Researcher: The target is an archaeal ArnR1-like winged helix-turn-helix domain-containing protein, possibly just one domain of it: MSLEFLTRSDVREILFELMWGDRFVRDLKTKTSSDDEFIEIKKRLLEDELVYDLRGDNNSPYLSLTDKGVAIVNRLYEVERILEGEDIDAD

The starting binder is a 117-residue nanobody: EVQLVESGGGLVQPGRSLTLSCAASGFTINNEFQGWYRQAPGKQRELVAAILGTSTLEADSVKGRFTISRDNAKNSIYLQMNSLRPEDTALYYCAALDVDSDFKLYWGQGTQVTVSS

This is the structural model for those sequences.
């Protein structure tokens, strides 16, 4: 996986959304500019083993973070906080 | 071996408080990811609170009511749950990343919280 891929805003939004819980594909598509773009992003996330592609009720597809995915999201969140200056807080 | 063990669940009335505990053994909790998740019957598992490095986060549904904390001396994480509501009824799980196990995410078995009058 290239680091450039992880810097894309749509990729980060999808990963941060998945941090809060599993999401149906239909709800994640709204984070991308087109269905074709979402399909490519999903393919790369699967190839790099950041997500599981699963089926819910009525055979509805959803994504869930892998362990590696959680580790990546944790790092991306911290980098984003530092770049936005939040590590200057007293926390 | 690696274990996370939750405790502190139970049956409580609405408006009351509970503290959940999660003790880790077999690895040292550190500044990696730790989180509390919950899953109610018929619902997807959701993250309700997390420690991400030096930051803490709370889901909107519990913001202001739930607080995650970590005690490194006891190798434990906690979830303080205030102003409990019936919709908080769920099986609560702790999870923690272990950097020394190639970033494996370990899960507890869960502790039941039931909020009902």
């Amino acid at each position: 996986m290239s680091l450039e891929f992880l810097t894309r805003s749509d990729v980060r939004e999808i990963l941060f959304e998945l941090m809060w819980g599993d999401r149906f594909v239909r709800d994640l598509k709204t984070k991308t500019s087109s269905d074709d773009e979402f399909i490519e992003i999903k393919k790369r996330l699967l190839e790099d083993e950041l997500v599981y592609d699963l089926r819910g009720d009525n055979n509805s597809p959803y994504l869930s973070l892998t362990d590696k995915g959680v580790a990546i999201v944790n790092r991306l969140y911290e980098v984003e906080r530092i770049l936005e200056g939040e590590d200057i807080d007293a926390d | 071996e690696v274990q996370l063990v939750e405790s502190g669940g139970g049956l409580v009335q609405p408006g009351r408080s509970l503290t959940l505990s999660c003790a880790a053994s077999g690895f040292t909790i550190n500044n990696e990811f730790q989180g509390w998740y919950r899953q109610a019957p018929g619902k997807q598992r959701e993250l309700v609170a997390a420690i991400l490095g030096t930051s803490t986060l709370e889901a909107d549904s519990v913001k202001g009511r739930f607080t995650i904390s970590r005690d490194n001396a006891k190798n434990s994480i906690y979830l303080q749950m205030n102003s409990l509501r019936p919709e908080d009824t769920a099986l609560y799980y702790c999870a923690a990343l272990d950097v020394d196990s190639d970033f494996k995410l370990y899960w507890g078995q869960g502790t039941q919280v039931t909020v009902s009058s």

How does it sit?

Modeller: Every structure and outcome here is computed, with nothing measured in a laboratory. Numbering runs sequentially along each chain, without an antibody scheme.

The binder's CDR loops lie along a helical face running from target Asp67 to Arg81. CDR3 meets target Asp67 and Ala71, CDR1 covers Val70, Asn74 and Arg75, and CDR2 reaches Tyr77 and Arg81. Alongside, binder Leu57 and framework Leu47 rest against target Met19 and Trp20.

Researcher: Take a binder with leucine in place of Ser55 and arginine in place of Phe103. The CDR2 serine hydrogen-bonds to target Arg81, and the CDR3 phenylalanine covers target Ala71. What is the impact?

Modeller: Predicted binding strength decreases sharply. No reliable pose emerges, and the effects of the two swaps cannot be separated.

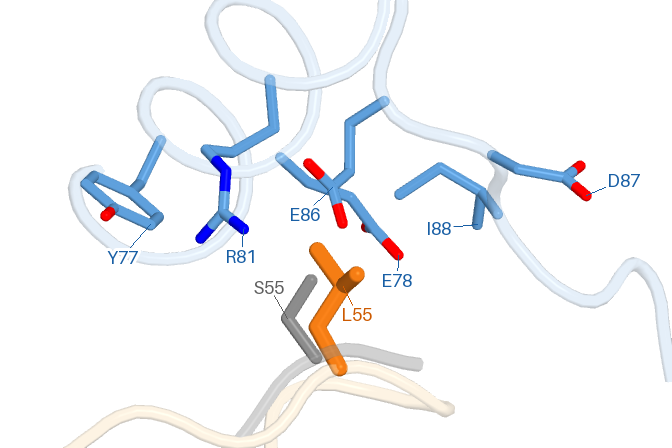
Leucine in place of binder Ser55 near target Tyr77, Glu78 and Arg81, with the old side chain gray, the new one orange and target residues blue. Here and below, any dashes link polar atoms that lie close in one sampled model; the description keeps to bonds found in a majority of the models.

Researcher: Binder Leu105, in CDR3, leans on target Asp67 and hydrogen-bonds to it through its backbone. Would threonine in its place strengthen the grip?

Modeller: No, the modelled grip is far weaker, and the placement uncertain. Threonine keeps the backbone groups, so its shorter, beta-branched side chain may be losing packing or disturbing the loop.

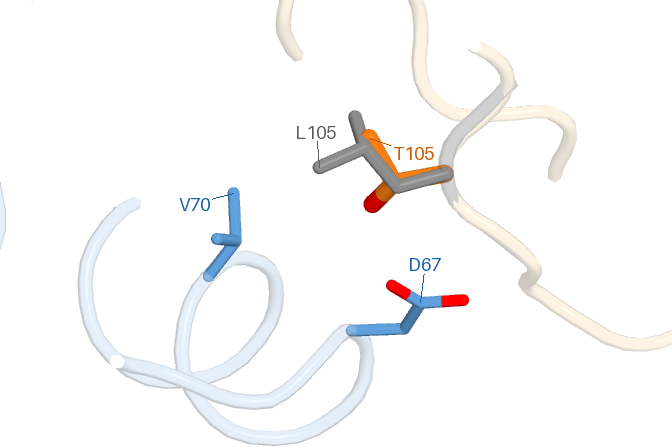
Threonine in place of binder Leu105, laid onto the earlier design's pose beside target Asp67 and Val70.

Researcher: Does it help or harm to put proline in place of Phe33 and serine in place of Thr54? The CDR1 ring rests on target Val70 and Asn74, while the CDR2 threonine grazes target Glu78 and Arg81.

Modeller: It harms predicted binding greatly, leaving no dependable pose. Proline removes the aromatic ring and constrains the backbone, a plausible cost, though the serine could contribute.

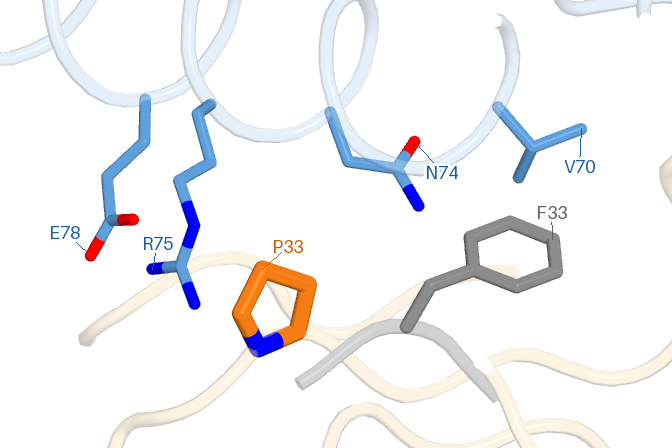
Proline in place of binder Phe33, near target Val70 and Asn74.

Researcher: Suppose the baseline acquires tryptophan in place of Thr54 and phenylalanine in place of Glu58, another CDR2 residue, which just brushes target Trp20. Which way does binding move?

Modeller: Downward, the predictions say, with the pose unresolved. Both original residues make only marginal contact, so their contacts don't explain the loss.

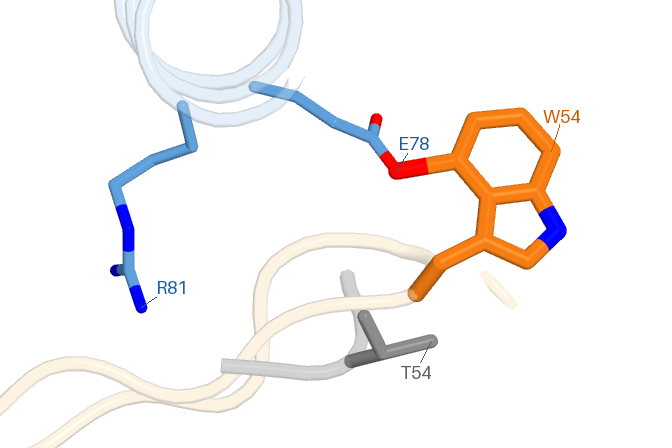
Tryptophan in place of binder Thr54, near target Glu78 and Arg81.

Researcher: What is the impact of arginine in place of Phe103 alone, over target Ala71?

Modeller: Computed binding strength decreases. Arginine still touches target Ala71, but a flexible, charged side chain probably suits that small nonpolar patch less well, especially with the target's positive Arg75 nearby.

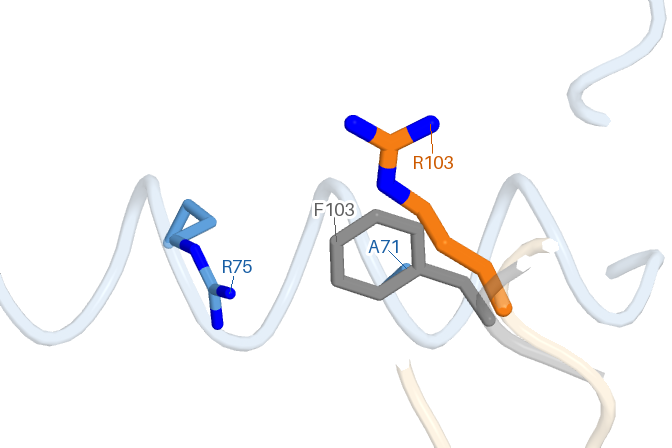
Arginine in place of binder Phe103, near target Ala71 and Arg75.

Researcher: Would tyrosine in place of both Phe33 and Leu57 tighten the grip? The phenylalanine covers target Val70 and Asn74, and the leucine nestles among target Met19, Trp20 and Tyr77.

Modeller: No, the predicted grip weakens, and the new contacts are uncertain. An added hydroxyl at 33 or extra bulk at 57 could disrupt the fit.

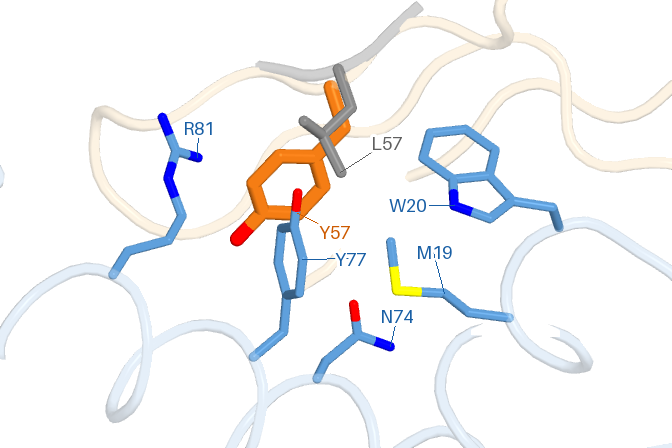
Tyrosine in place of binder Leu57, near target Met19, Trp20 and Tyr77.

Researcher: Consider tryptophan in place of Glu32 and alanine in place of Val99. The CDR1 glutamate hydrogen-bonds to target Asn74 and forms a salt bridge with target Arg75; the CDR3 valine has no lasting contact. Help or harm?

Modeller: It helps predicted binding, and this candidate becomes the baseline. Binder Trp32 gives up those polar links and lies against target Arg75, while binder Ala99 still has no steady partner. An aromatic face can suit arginine, but the alanine might instead help through loop shape.

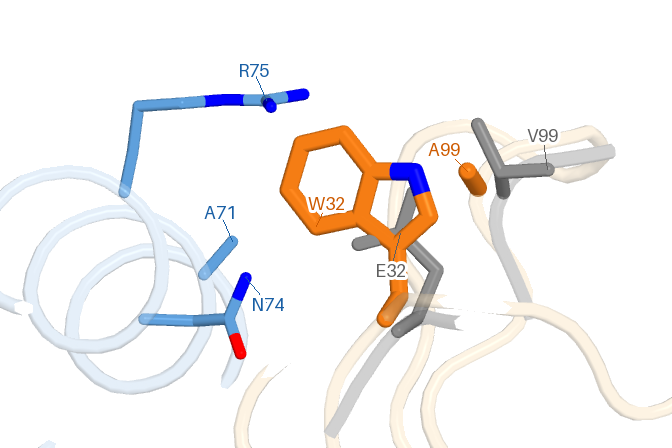
Tryptophan in place of binder Glu32 and alanine in place of Val99, with target Ala71, Asn74 and Arg75.

Researcher: In CDR2, Leu52 touches target Met19, Asn74 and Tyr77, and Gly53 makes a backbone hydrogen bond to target Asn74. Where does binding go with glycine in place of Leu52 and phenylalanine in place of Gly53?

Modeller: Steeply downward in the predictions, with no settled pose. Stripping away the leucine may leave a gap, and moving the flexible glycine may reshape the loop.

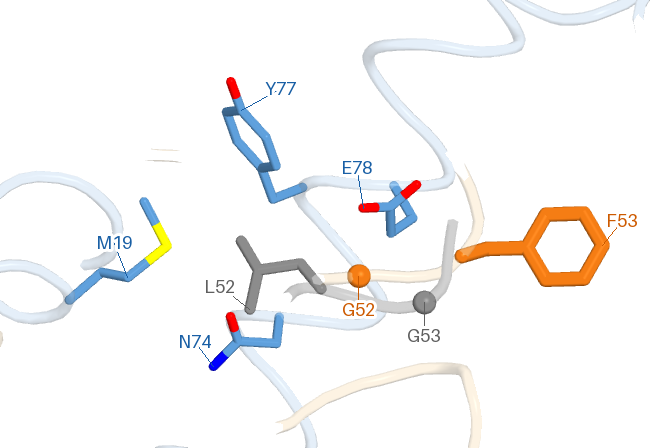
Glycine in place of binder Leu52 and phenylalanine in place of Gly53, near target Met19, Asn74 and Tyr77.

Researcher: What does arginine in place of Leu57 do, where the leucine meets target Met19, Trp20 and Tyr77?

Modeller: Expected binding strength drops greatly. No trustworthy pose results, but the likely problem is burying a charge among largely nonpolar side chains.

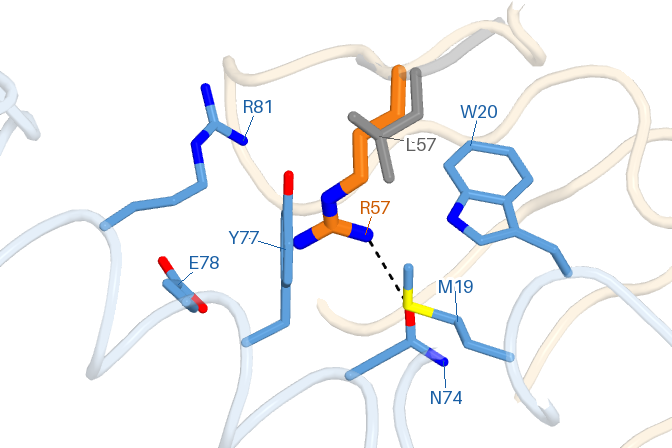
Arginine in place of binder Leu57, near target Met19, Trp20 and Tyr77.

Researcher: Would glutamate back in place of Trp32, with isoleucine in place of Gly53, strengthen the grip? The tryptophan lies on target Arg75, and the glycine backbone bonds to target Asn74.

Modeller: Yes, modelled binding strengthens, and both swaps join Ala99 in the baseline. Binder Glu32 regains its salt bridge to target Arg75, and the Ile53 backbone bonds to target Glu78. In the framework, Gln44 gains contact with target Asp22 and Phe24, and Arg45 pairs backbones with target Asp22. Binder Leu47 leaves target Met19, and binder Ser55 leaves target Tyr77. Isoleucine may reposition CDR2, though neither swap is isolated.

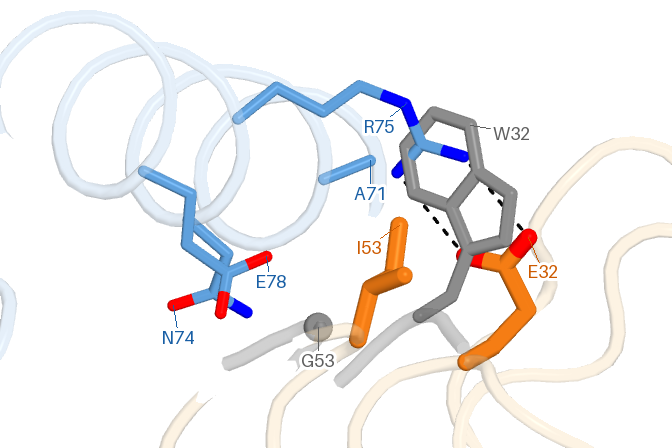
Glutamate in place of binder Trp32 and isoleucine in place of Gly53, near target Asn74, Arg75 and Glu78.

Researcher: Tell me plainly whether aspartate in place of Glu32, the partner of target Arg75, helps or harms.

Modeller: It helps computed binding and is carried forward. The salt bridge remains. A shorter acid may hold it with less loss of flexibility, but the contacts alone don't explain the gain.

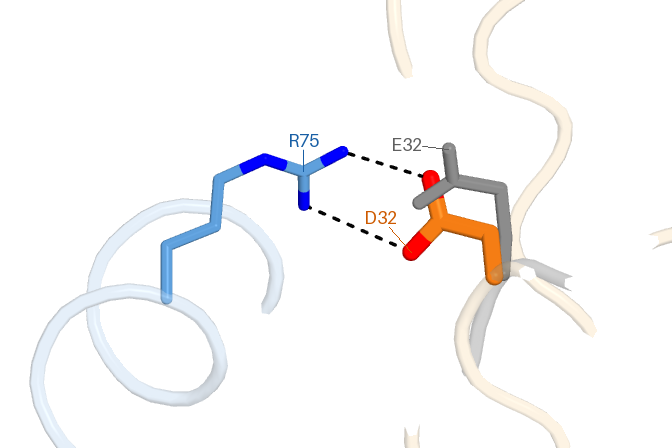
Aspartate in place of binder Glu32, beside target Arg75.

Researcher: Suppose we have glycine in place of Ile53 and isoleucine in place of Ser55. Both current residues hydrogen-bond to target Glu78, and the serine also touches target Arg81. Which direction?

Modeller: Far downward, by prediction. Binder Ile55 still touches target Arg81, but Gly53 has no steady contact, and the binder's stretch from 52 to 55 loses its hold on target Glu78. That probably outweighs binder Leu47 regaining target Met19.

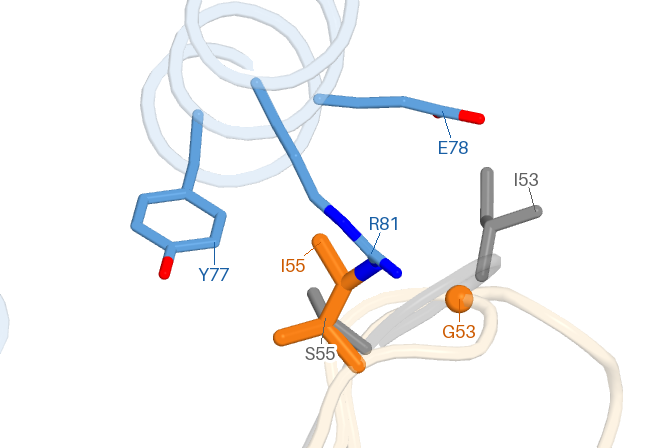
Glycine in place of binder Ile53 and isoleucine in place of Ser55, near target Tyr77, Glu78 and Arg81.

Researcher: What is the impact of leucine in place of Ser55 alone, starting from those same contacts with target Glu78 and Arg81?

Modeller: Predicted binding strength is about unchanged, so serine stays. Leucine trades the hydrogen bonds for packing against target Tyr77 and keeps Arg81, while binder Leu52 loses that tyrosine. The serine's own bonds therefore seem replaceable in this baseline.

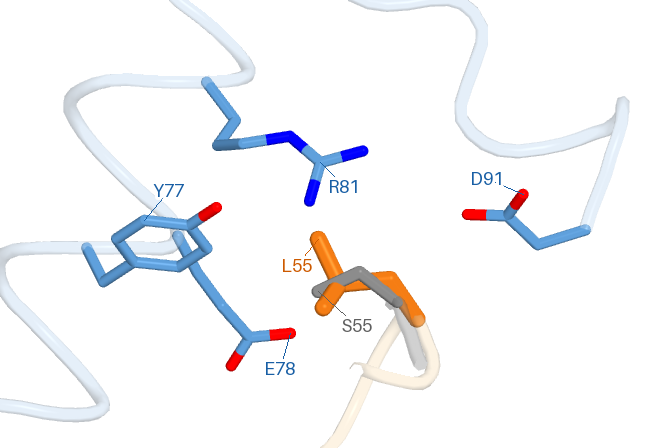
Leucine in place of binder Ser55, near target Tyr77, Glu78 and Arg81.

Researcher: Binder Leu97, in CDR3, sits against target Ala71. Would valine in its place improve the grip?

Modeller: No, the computed grip is much weaker. Valine makes no lasting target contact. It is still nonpolar, but apparently too short to reach.

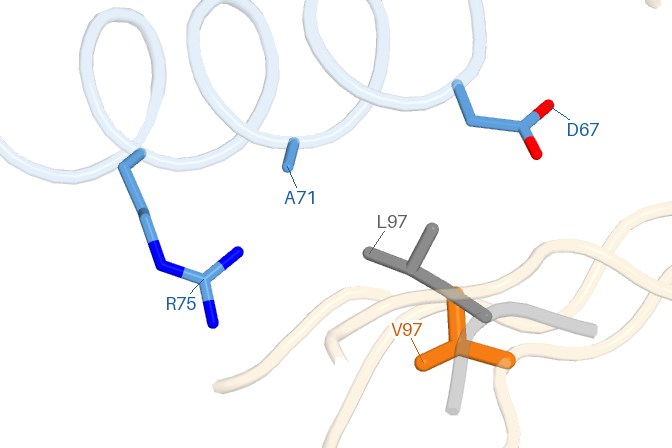
Valine in place of binder Leu97, with target Asp67, Ala71 and Arg75.

Researcher: Does valine in place of Phe33, whose ring spans target Val70 and Asn74, help or harm?

Modeller: It harms predicted binding. Valine keeps target Asn74 but loses Val70, suggesting that the ring's reach matters.

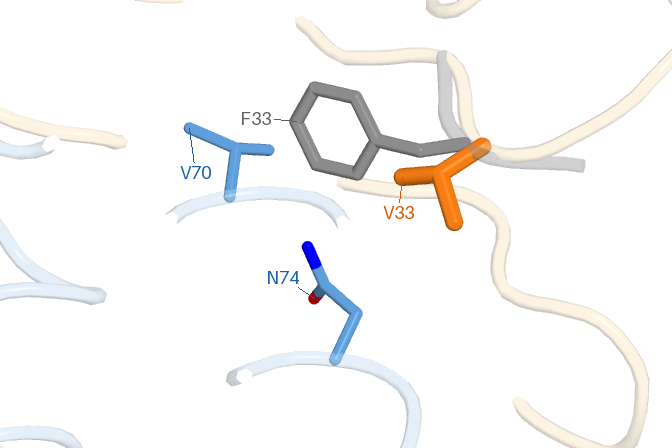
Valine in place of binder Phe33, near target Val70 and Asn74.

Researcher: Imagine glutamine in place of Leu52 and tyrosine in place of Ser55. The leucine now contacts target Asn74, Tyr77 and Glu78, and the serine target Glu78 and Arg81. Where does binding move?

Modeller: A long way down, as modelled. Binder Tyr55 bonds to the backbone of target Asn74 and touches Tyr77, Glu78 and Arg81, and binder Leu47 regains target Met19. But binder Gln52 only skims target Asn74 and Glu78, and binder Ile53 and Thr54 lose their backbone bonds to that glutamate. The new contacts seem unable to repay the loop's losses.

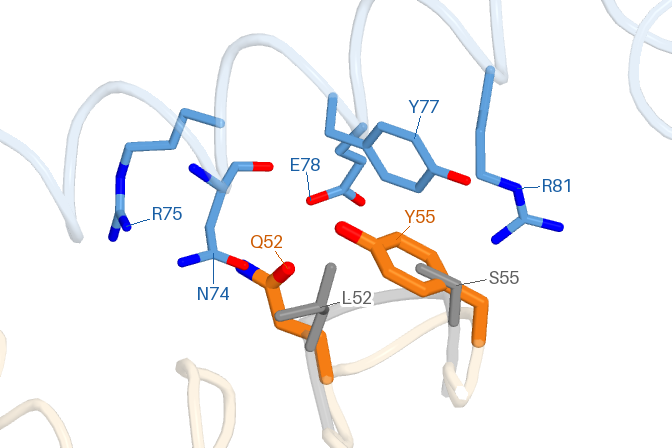
Glutamine in place of binder Leu52 and tyrosine in place of Ser55, near target Asn74, Tyr77, Glu78 and Arg81.

Researcher: What follows from arginine in place of both Phe103 and Lys104 in CDR3? The ring now covers target Ala71 and Arg75, and the lysine grazes target Asp67.

Modeller: Predicted binding strength falls heavily. Binder Arg104 still only grazes target Asp67. Binder Arg103 keeps target Ala71 but sits close to Arg75, suggesting charge repulsion. Binder Gln44 and Arg45 also lose contacts with the target's Asp22 and Phe24 loop, although binder Leu47 regains target Met19.

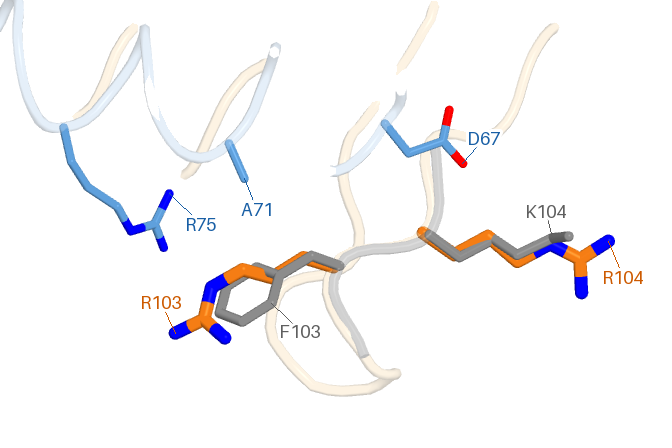
Arginine in place of binder Phe103 and Lys104, near target Asp67, Ala71 and Arg75.

Researcher: Would tryptophan in place of both Asp32 and Phe103 strengthen the grip? Both contact target Arg75, and the phenylalanine also target Ala71.

Modeller: No, the expected grip is far weaker. Binder Trp32 rests on target Arg75 without a salt bridge, and binder Trp103 hardly reaches target Asp67 and Ala71. Lost charge pairing, a poorly fitting ring or both could be responsible.

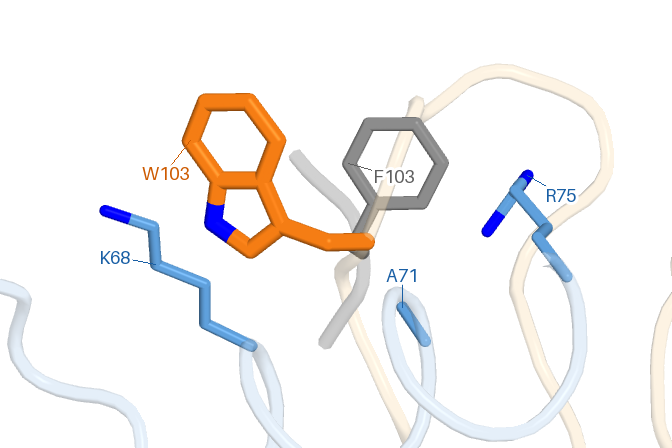
Tryptophan in place of binder Phe103, near target Lys68, Ala71 and Arg75.

Researcher: Which candidate ranks best overall?

Modeller: The one with aspartate in place of Glu32, isoleucine in place of Gly53 and alanine in place of Val99: EVQLVESGGGLVQPGRSLTLSCAASGFTINNDFQGWYRQAPGKQRELVAAILITSTLEADSVKGRFTISRDNAKNSIYLQMNSLRPEDTALYYCAALDADSDFKLYWGQGTQVTVSS

Its predicted binding is far better than the starting design's, and its interface is modelled with confidence.

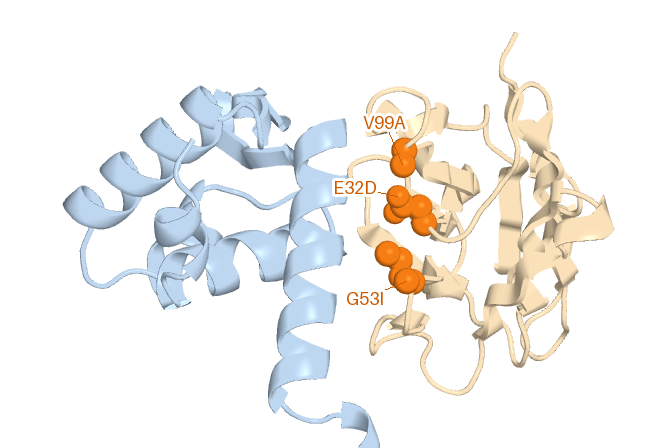
The whole final complex, with the target pale blue, the binder pale orange and side chains that differ from the start as orange spheres.

Researcher: What does this target want from a binder?

Modeller: The predictions favor nonpolar side chains with enough reach: binder Phe33 over target Val70 and Asn74, Leu97 and Phe103 on target Ala71, Leu105 against target Asp67, and Leu57 among target Met19, Trp20 and Tyr77.

They also favor aspartate over glutamate at binder position 32, facing target Arg75, and a CDR2 backbone that hydrogen-bonds to target Glu78. Binder Leu52 and Ile53 accompany that arrangement, though their individual contributions, like Ala99's, are unresolved. Position 55 accepts serine or leucine in the final setting. The framework adds backbone bonds to target Trp20 and Asp22.

The predictions argue against arginine at binder positions 57 or 103, shorter side chains at 33, 97 or 105, and combinations that pull CDR2 off target Glu78, even when they add contacts elsewhere.